The target is a DUF982 domain-containing protein from Pseudorhizobium: MRDLCFLAPVPIVVGVGYPAQIESVLGATAFLNDRPSWQRDRLYSLALKACRAALAGEIEAETARTAFTAFARRHGLLAYEDDHLPAILTDAPADARQPV

The starting antibody Fv, numbered sequentially along each chain: VH: EVQLQQSGPELVQPGASVKISCKTSGYDFKKSVMHWVKQSHGKSLEWIGGISAYNGVASYKQSFKDKATLTVDKSSSTAYMELNSLTSEDSAVYYCATTDLDYWGQGTLVTVSA VL: DILLTQSPAILSVSPGERVSFSCRASQSVYFFLHWFQQRINGSPRLLIEYADILASGIPSRFSGSGSGTDFTLTINSVESEDIADYYCQQTDRRVQTFGSGTKLEIK

Structure prediction before any mutation:
């Protein structure tokens, strides 16, 4: 079974040592399986179903990517890396990233 | 805050071309897919196509394949749609929207007049 | 392309009434069906994603149900600000499609 590459990666912000981005349906599935219980809401369940359906060849990888992105957005897991944001990260203490 | 700001209204003659811009902010444009949607007056929404801002690859609904050209400029976080060979049937409001259509631009009115 | 048939074309109800909008797909779209509101002169606004998940910032009087080919949007108690056109959209296929819309009028 191929891991079904995304048309665009999904940029993720979680602790040190996590991948900076999710590039495939298989990567998204692994990330979802590692989520703590408080993130396992209804949108989590639907994103996981979409990823499993894509792995089964029932839907396209892009369809799964959009469902996964919706989950990540809901839980504040998307990294914001455009020309407006990079300076926010430079001097952050151990606390959360500055809002934009 | 995610924002998609489109260029202003266009009044053009038949046979001309227009290029609509969609400037984005508040998210990682370079790792996203942008969609374009047409809405003729009093009619439903029609998907035109989408483009990955990551690699520039576009896909189109068949009926728009020879009408629209989608491009992106990563350095300005801006997506573009060019419409060519305009006719009165192309008069519509055109929207840009994010991957799952969660965020929409304000729309760009294109009026093609004889 | 997947055809989405919305019915009825126009709903006319009184404030406080419960109203339901129907969307039927020509082929199964599983749960990849979304609902949008469009007020006059406005951009579409996402109400319901993935058949039954309320979008961020949308009042709880809105709900969605269904899967496969038959989907319903419900407003439990209609308010005057709900005057708008309502569209369903499928994203199961690469070529996305929208329904023809249902106009909600308040008596």
């Amino acid at each position: 079974m191929r891991d079904l590459c995304f048309l665009a990666p999904v940029p993720i912000v979680v602790g040190v040592g996590y991948p900076a981005q999710i590039e495939s349906v298989l990567g998204a599935t692994a990330f979802l399986n590692d989520r703590p219980s408080w993130q396992r809401d209804r949108l989590y369940s639907l994103a996981l179903k979409a990823c499993r359906a894509a792995l089964a060849g029932e839907i396209e990888a892009e369809t799964a990517r959009t469902a996964f992105t919706a989950f990540a957005r809901r839980h504040g897991l998307l990294a914001y890396e455009d020309d407006h944001l990079p300076a926010i990260l430079t001097d952050a203490p151990a606390d959360a990233r500055q809002p934009v | 805050e995610v924002q998609l700001q489109q260029s202003g209204p266009e009044l053009v003659q038949p046979g001309a071309s227009v290029k609509i811009s969609c400037k984005t902010s508040g998210y990682d444009f370079k790792k996203s897919v942008m969609h374009w949607v047409k809405q003729s007056h009093g009619k439903s929404l029609e998907w035109i196509g989408g483009i990955s801002a990551y690699n520039g690859v576009a896909s189109y609904k068949q009926s728009f394949k020879d009408k629209a050209t989608l491009t992106v400029d990563k350095s300005s976080s801006t997506a573009y749609m060019e419409l060519n060979s305009l006719t009165s049937e192309d008069s519509a409001v055109y929207y840009c929207a994010t991957t799952d259509l969660d965020y929409w631009g304000q729309g760009t009115l294109v009026t093609v007049s004889a | 392309d997947i055809l989405l048939t919305q019915s009825p074309a126009i709903l006319s109800v009184s404030p406080g009434e419960r109203v339901s909008f129907s969307c039927r797909a020509s082929q199964s779209v599983y749960f990849f069906l979304h609902w949008f509101q469009q007020r006059i002169n406005g951009s579409p606004r996402l109400l319901i994603e993935y058949a039954d998940i309320l979008a961020s910032g949308i009042p709880s009087r809105f709900s969605g149900s269904g899967s496969g080919t038959d989907f319903t949007l419900t407003i439990n108690s209609v308010e005057s600000e709900d005057i708008a056109d309502y569209y369903c959209q499928q994203t199961d296929r690469r070529v996305q499609t929208f329904g023809s819309g249902t106009k909600l009028e308040i008596k």

Every structure and outcome here is computed, and none comes from a measured affinity.

Does predicted binding survive heavy F29V intact?

Result: No, it weakens drastically. Heavy F29, in CDR-H1, has no lasting contact with the target, yet the valine variant yields no reliable pose. Phenylalanine here usually points inward and supports the loop, so a smaller side chain may unsettle the neighbors that do touch the target.

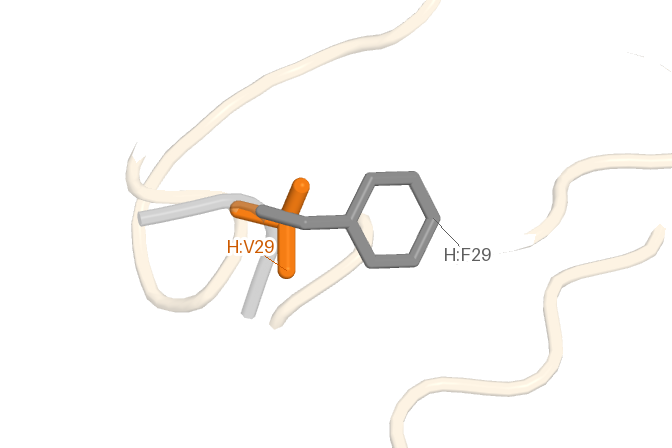
Heavy F29V overlaid on the earlier pose, with the old side chain gray and the new one orange; target residues, blue in these close-ups, are too distant to draw. Here and below, any dashes link polar atoms that lie close in one sampled model; some don't hold up in repeat predictions, and the text doesn't count them.

After heavy S32D, is the antibody predicted to attach better than before?

Result: No, far less well. Heavy S32, also in CDR-H1, only grazes target A8. With aspartate, the complex can't be placed with confidence. A larger, charged group may be hard to fit at this spot.

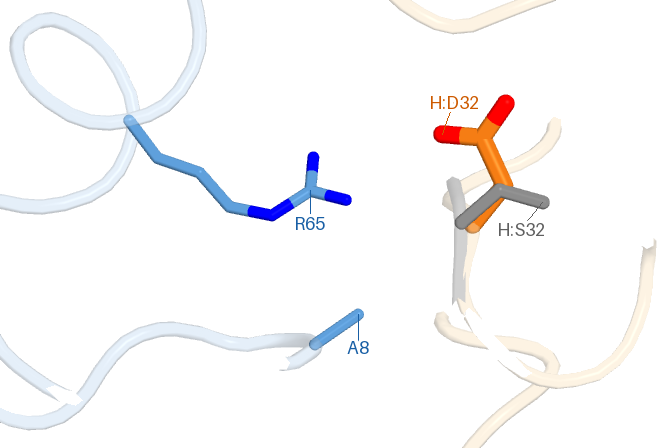
Heavy S32D with target A8 and R65.

Would heavy K31I make predicted binding worse or better?

Result: Much worse. Heavy K31 lies against target P9, P11 and Q21, hydrogen bonds to Q21 and forms a salt bridge with E81. Isoleucine's side chain can't make those polar interactions, and it is also bulkier near the backbone. With no trustworthy pose, we can't tell which difference matters.

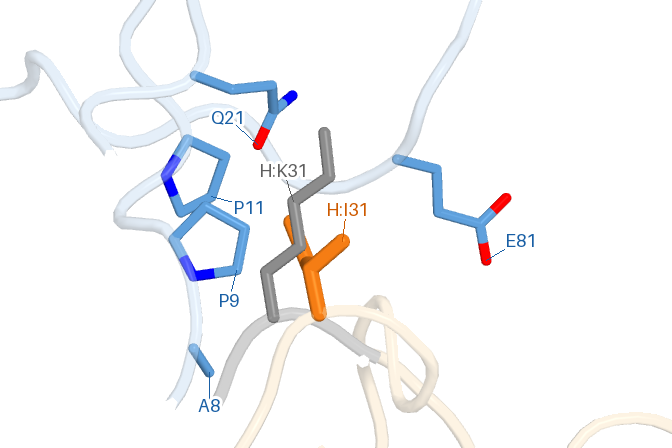
Heavy K31I with target A8, P9, P11, Q21 and E81.

Is the heavy G26R variant a stronger predicted binder than the reference, our best design so far?

Result: No, far weaker. Heavy G26 just brushes target Y80, and the arginine variant finds no convincing pose. Glycine allows backbone angles that other residues resist, which the start of CDR-H1 may need.

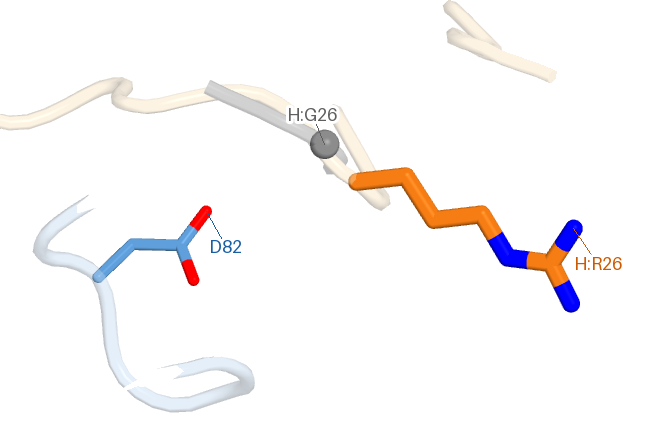
Heavy G26R overlaid on the earlier pose, near target D82.

Does heavy D28N impair predicted binding?

Result: No, it improves binding. Heavy D28 presses against target E81, putting like charges together. Asparagine keeps the size and drops the charge, nestling against target P11 and Y80 and hydrogen bonding to D82. The backbone of heavy K31 also gains a hydrogen bond to target R65. Relief of repulsion is the likely benefit, and this candidate becomes the reference.

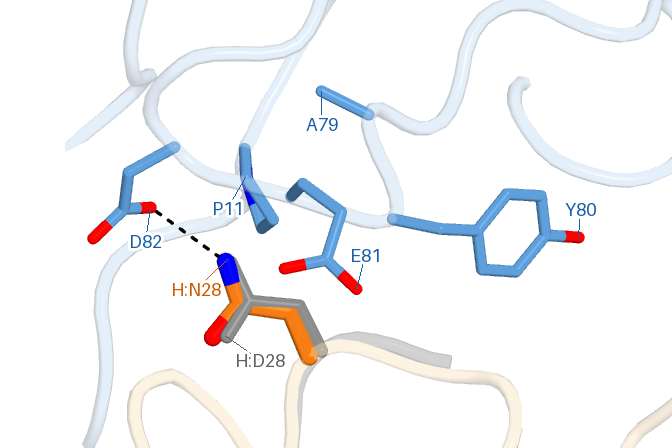
Heavy D28N with target P11, A79, Y80, E81 and D82.

Does predicted binding hold up under heavy D102Y, light Y50E and light D52I together?

Result: No, it falls sharply. In the reference, heavy D102 and light D52 form salt bridges with target R73 and R42, respectively. Light Y50 covers target L43, L46 and A67 and hydrogen bonds to the A67 backbone. The mutations remove the arginines' partners and put a charge on a greasy patch. No dependable pose emerges, and the blame can't be divided.

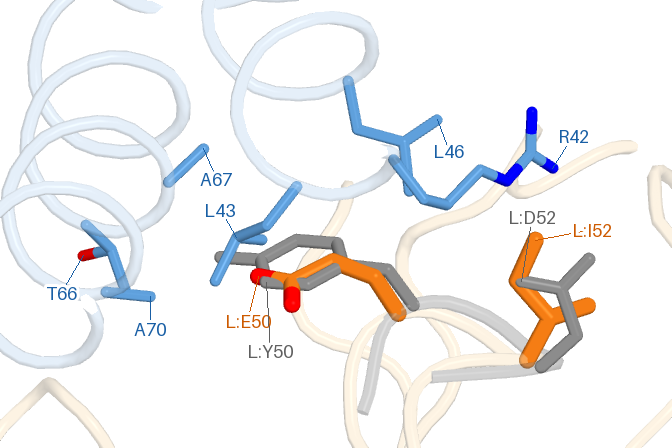
Light Y50E and D52I overlaid on the earlier pose, with target R42, L43, L46, T66, A67 and A70.

With heavy Y27I, should we expect the antibody to attach better?

Result: No, less well. Heavy Y27 rests against target Y80, whereas isoleucine hardly reaches it. The aromatic ring may offer a broader surface or help shape CDR-H1.

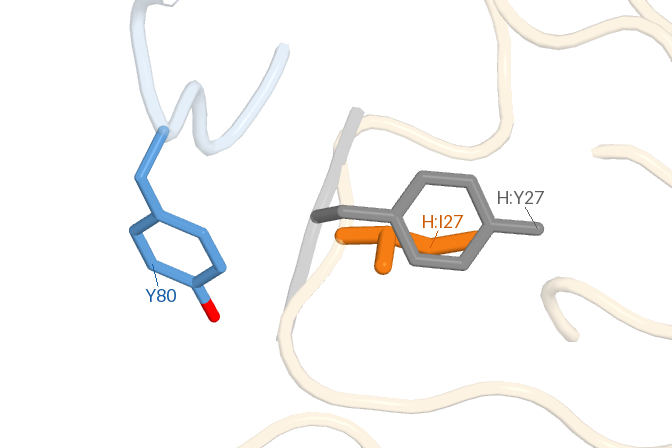
Heavy Y27I with target Y80.

Would light D92F leave the modelled binding worse or better?

Result: Better. Light D92, in CDR-L3, only skims target I59 and T63. Phenylalanine settles onto I59, and its backbone hydrogen bonds to T63. A nonpolar ring plausibly suits isoleucine more than a carboxylate does. The gain comes even though heavy Y27 loses its packing against target Y80, light F31 against K49 and light F32 against I59. This is the new reference.

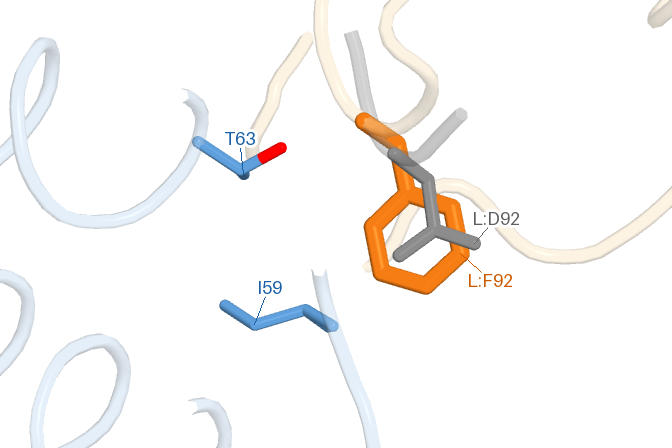
Light D92F with target I59 and T63.

Is the light T91S variant predicted to bind more strongly than the reference?

Result: No, more weakly. Threonine and serine both make only glancing contact with target T63. Elsewhere, light Y50 loses its hydrogen bond to the target T66 backbone and its contact with A70. The missing methyl group may matter indirectly, but the contacts don't settle the cause.

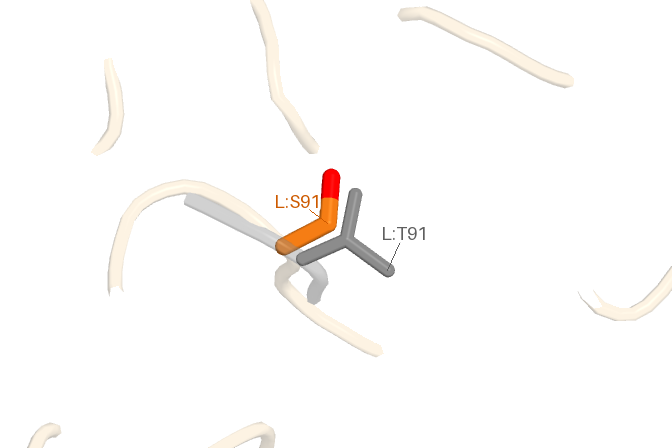
Light T91S, with no target residue near enough to draw.

Is heavy D100N expected to impair binding?

Result: No, binding stays about level. Heavy D100, in CDR-H3, leans on target T69. Asparagine instead touches A70 and hydrogen bonds to R73 and the T66 backbone, while heavy T99 gains contact with T66. Perhaps offsetting this, light Y50 loses its hold on target T66 and A70, and light R94 its salt bridge with E60. The reference stays.

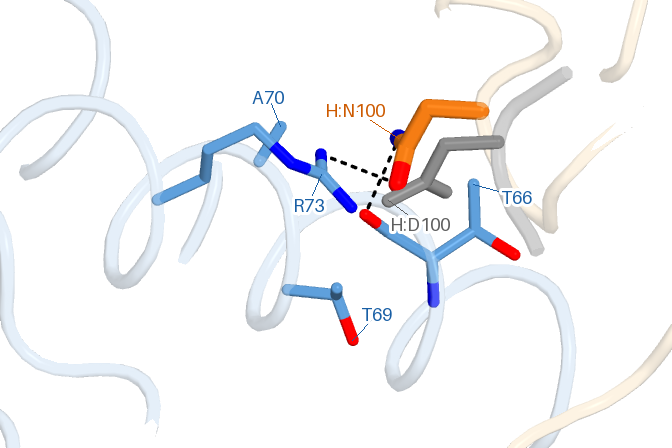
Heavy D100N with target T66, T69, A70 and R73.

Does predicted binding survive the combination of heavy T99D, heavy D100N and light D52E?

Result: Yes, and it improves. Heavy T99 scarcely meets target T66, while aspartate forms a salt bridge with R65. Heavy N100 again hydrogen bonds to target R73 and the T66 backbone, and light E52 keeps the salt bridge with R42. Light F31 regains target K49, though light Y50 and F92 shed some contacts.

The new charge pair is a tempting explanation, since heavy D100N alone changed little, but neither of the other mutations is isolated. All three enter the reference.

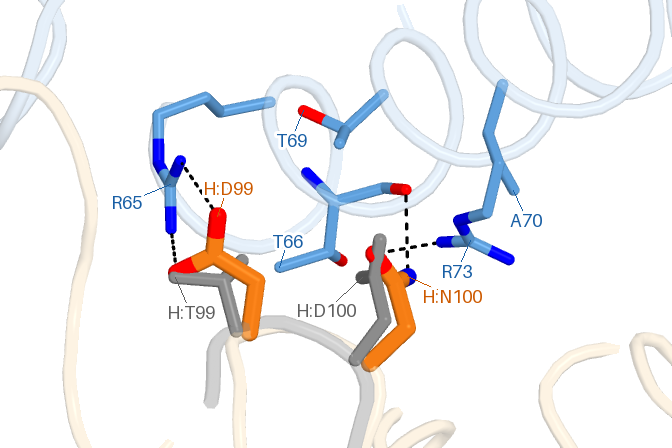
Heavy D100N and T99D with target R65, T66, T69, A70 and R73.

Does light Y30Q help the antibody attach in the prediction?

Result: No, it attaches about as before. Light Y30, in CDR-L1, has no persistent target contact, and glutamine merely brushes target E58. Light F31 picks up target A50 and light R93 bonds to the E58 backbone, while heavy N100 loses its hydrogen bond to R73. This looks like a tolerant edge position, and the mutation isn't kept.

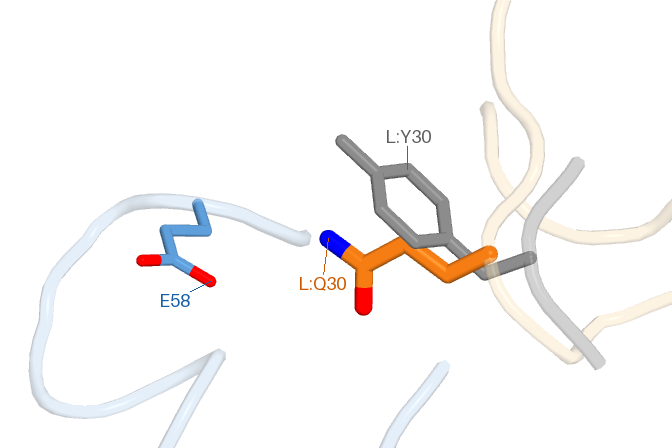
Light Y30Q with target E58.

Taken together, would heavy N28K, heavy K31N and light T91S make predicted binding worse or better?

Result: Neither. Heavy K28 gives up asparagine's hydrogen bonds to target Y80 and D82 but lies along P11, A79, Y80 and E81. Heavy N31 loses lysine's salt bridge, by now with target D82, while keeping the Q21 hydrogen bond and adding one to the P9 backbone.

Light S91 still only grazes target T63, and light F92 recovers its backbone bond there. Light T91S hurt on its own earlier, so the other mutations or the changed background may compensate. The reference is unchanged.

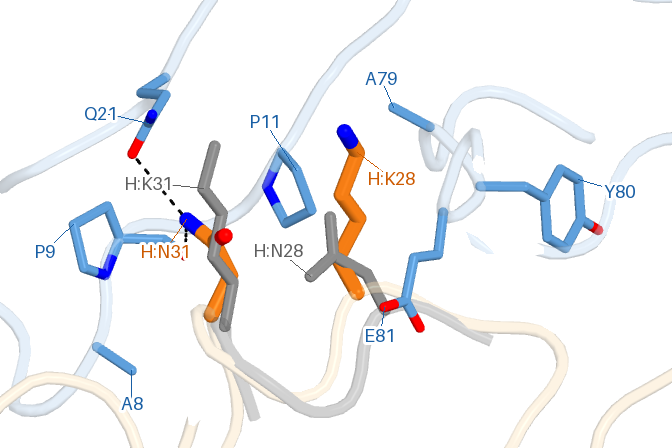
Heavy K31N and N28K with target A8, P9, P11, Q21, A79, Y80 and E81.

Is the heavy K31L variant a stronger binder than the reference, as modelled?

Result: No, equivalent. Leucine gives up the hydrogen bond to target Q21 and the salt bridge with D82, but fits against P9, P11 and Q21, and its backbone bonds to R65. Heavy N28 trades its bond to target D82 for contact with E81. Positive charge at heavy 31 appears dispensable in this background. The reference keeps lysine.

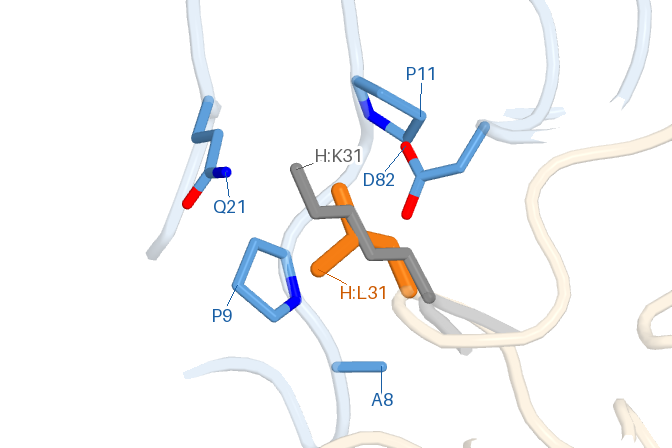
Heavy K31L with target A8, P9, P11, Q21 and D82.

Do heavy K31L, heavy D99T and light F92Y together impair predicted binding?

Result: No, it is left intact. Heavy L31 sits as it did alone, and light Y92 covers target I59 as phenylalanine does. Heavy T99 swaps the salt bridge with target R65 for packing against T66, and light R94 loses its pairing with E60. The R65 salt bridge therefore seems optional here, which cautions against crediting it alone for the earlier gain. Nothing is carried forward.

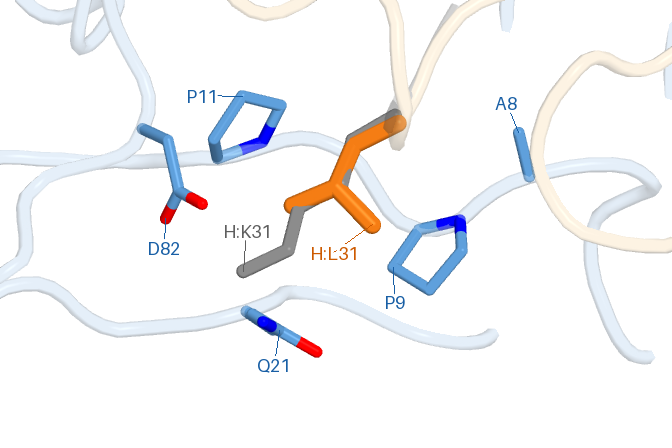
Heavy K31L in this combination, with target A8, P9, P11, Q21 and D82.

Does predicted binding come through heavy S52T, light F31R and light R94L intact?

Result: No, it weakens greatly. Heavy T52, in CDR-H2, still touches target L7 but lacks serine's hydrogen bond to its backbone. Light F31 lies across target L46 and K49, whereas arginine barely reaches L46 and may be repelled by K49. Light L94 touches target E62 in place of arginine's salt bridge with E60. Light Y50 and F92 regain some contacts, apparently too little to compensate. No single mutation can be held responsible.

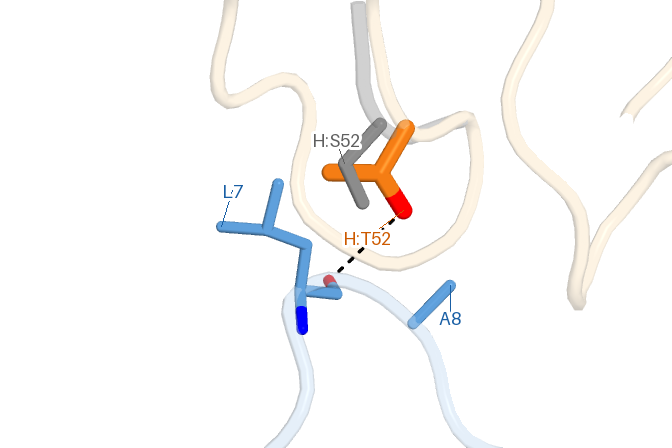
Heavy S52T with target L7 and A8.

On the current reference, is heavy K31I predicted to make the antibody attach better?

Result: No, less well. This time there is a pose to inspect. Isoleucine contacts target P9, P11 and Q21 without lysine's polar bonds, while heavy N28 loses its bond to D82 and light F31 slips off K49. Leucine also lacks lysine's polar group and is tolerated, so shape is the likelier problem. Isoleucine branches right beside the backbone, and it doesn't show leucine's backbone bond to target R65.

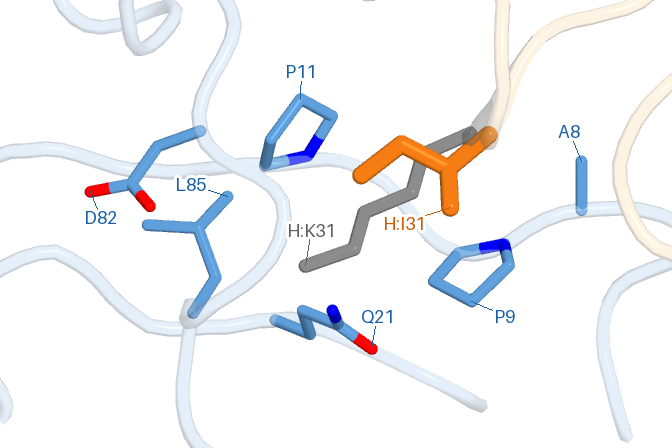
Heavy K31I with target A8, P9, P11, Q21, D82 and L85.

Would heavy K30G make the computed binding worse or better?

Result: Neither. Heavy K30 makes only slight contact with target D82, and glycine makes no stable contact. Heavy N100 loses its hydrogen bond to target R73 at no evident cost. This lysine seems to contribute little, and the reference stands.

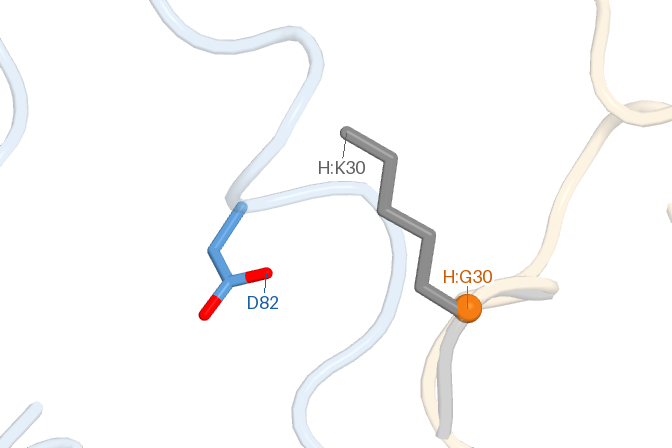
Heavy K30G with target D82.

The best design overall carries heavy D28N, T99D and D100N with light D52E and D92F. It has a confidently modelled interface and is predicted to bind far better than the start: VH: EVQLQQSGPELVQPGASVKISCKTSGYNFKKSVMHWVKQSHGKSLEWIGGISAYNGVASYKQSFKDKATLTVDKSSSTAYMELNSLTSEDSAVYYCATDNLDYWGQGTLVTVSA VL: DILLTQSPAILSVSPGERVSFSCRASQSVYFFLHWFQQRINGSPRLLIEYAEILASGIPSRFSGSGSGTDFTLTINSVESEDIADYYCQQTFRRVQTFGSGTKLEIK

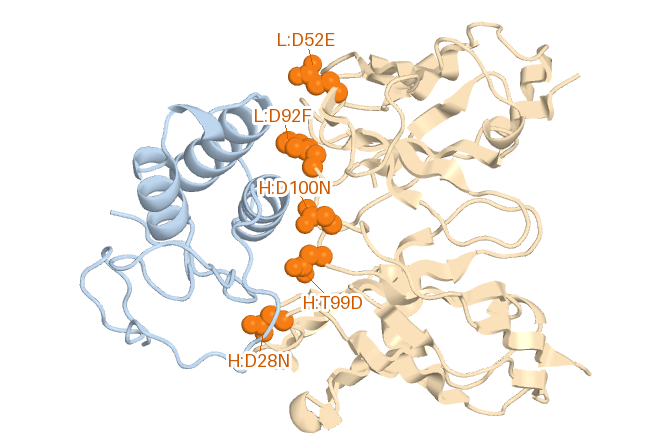
The final complex, with the target pale blue, the antibody pale orange and the side chains that differ from the start as orange spheres.

So what does this target want? The clearest predicted gains come from replacing poorly placed acids. Beside target E81 and D82, the predictions favor neutral asparagine at heavy 28. Over target I59, they favor an aromatic ring at light 92.

Along the target's helices, the favored design matches arginines with acids: light E52 with R42, heavy D102 with R73 and heavy D99 with R65, though the last appears replaceable. Heavy N100 adds hydrogen bonds, while light F31, F32, Y50 and I53 cover the patch around target L43, L46, A50 and A67. Heavy S52 bonds to the target L7 backbone, heavy Y54 rests on A8 and P9, and light R94 pairs with E60. Most of these roles are inferred from poses and combined mutations.

Against target P9, P11 and Q21, heavy 31 accepts lysine or leucine, and asparagine in one combination, but the predictions disfavor isoleucine. They also favor keeping heavy G26, Y27, F29 and S32 and light T91, despite how little these touch the target. Position 30 on either chain looks more forgiving. Finally, they warn against combinations that put charges on the nonpolar patch while stripping away salt bridges.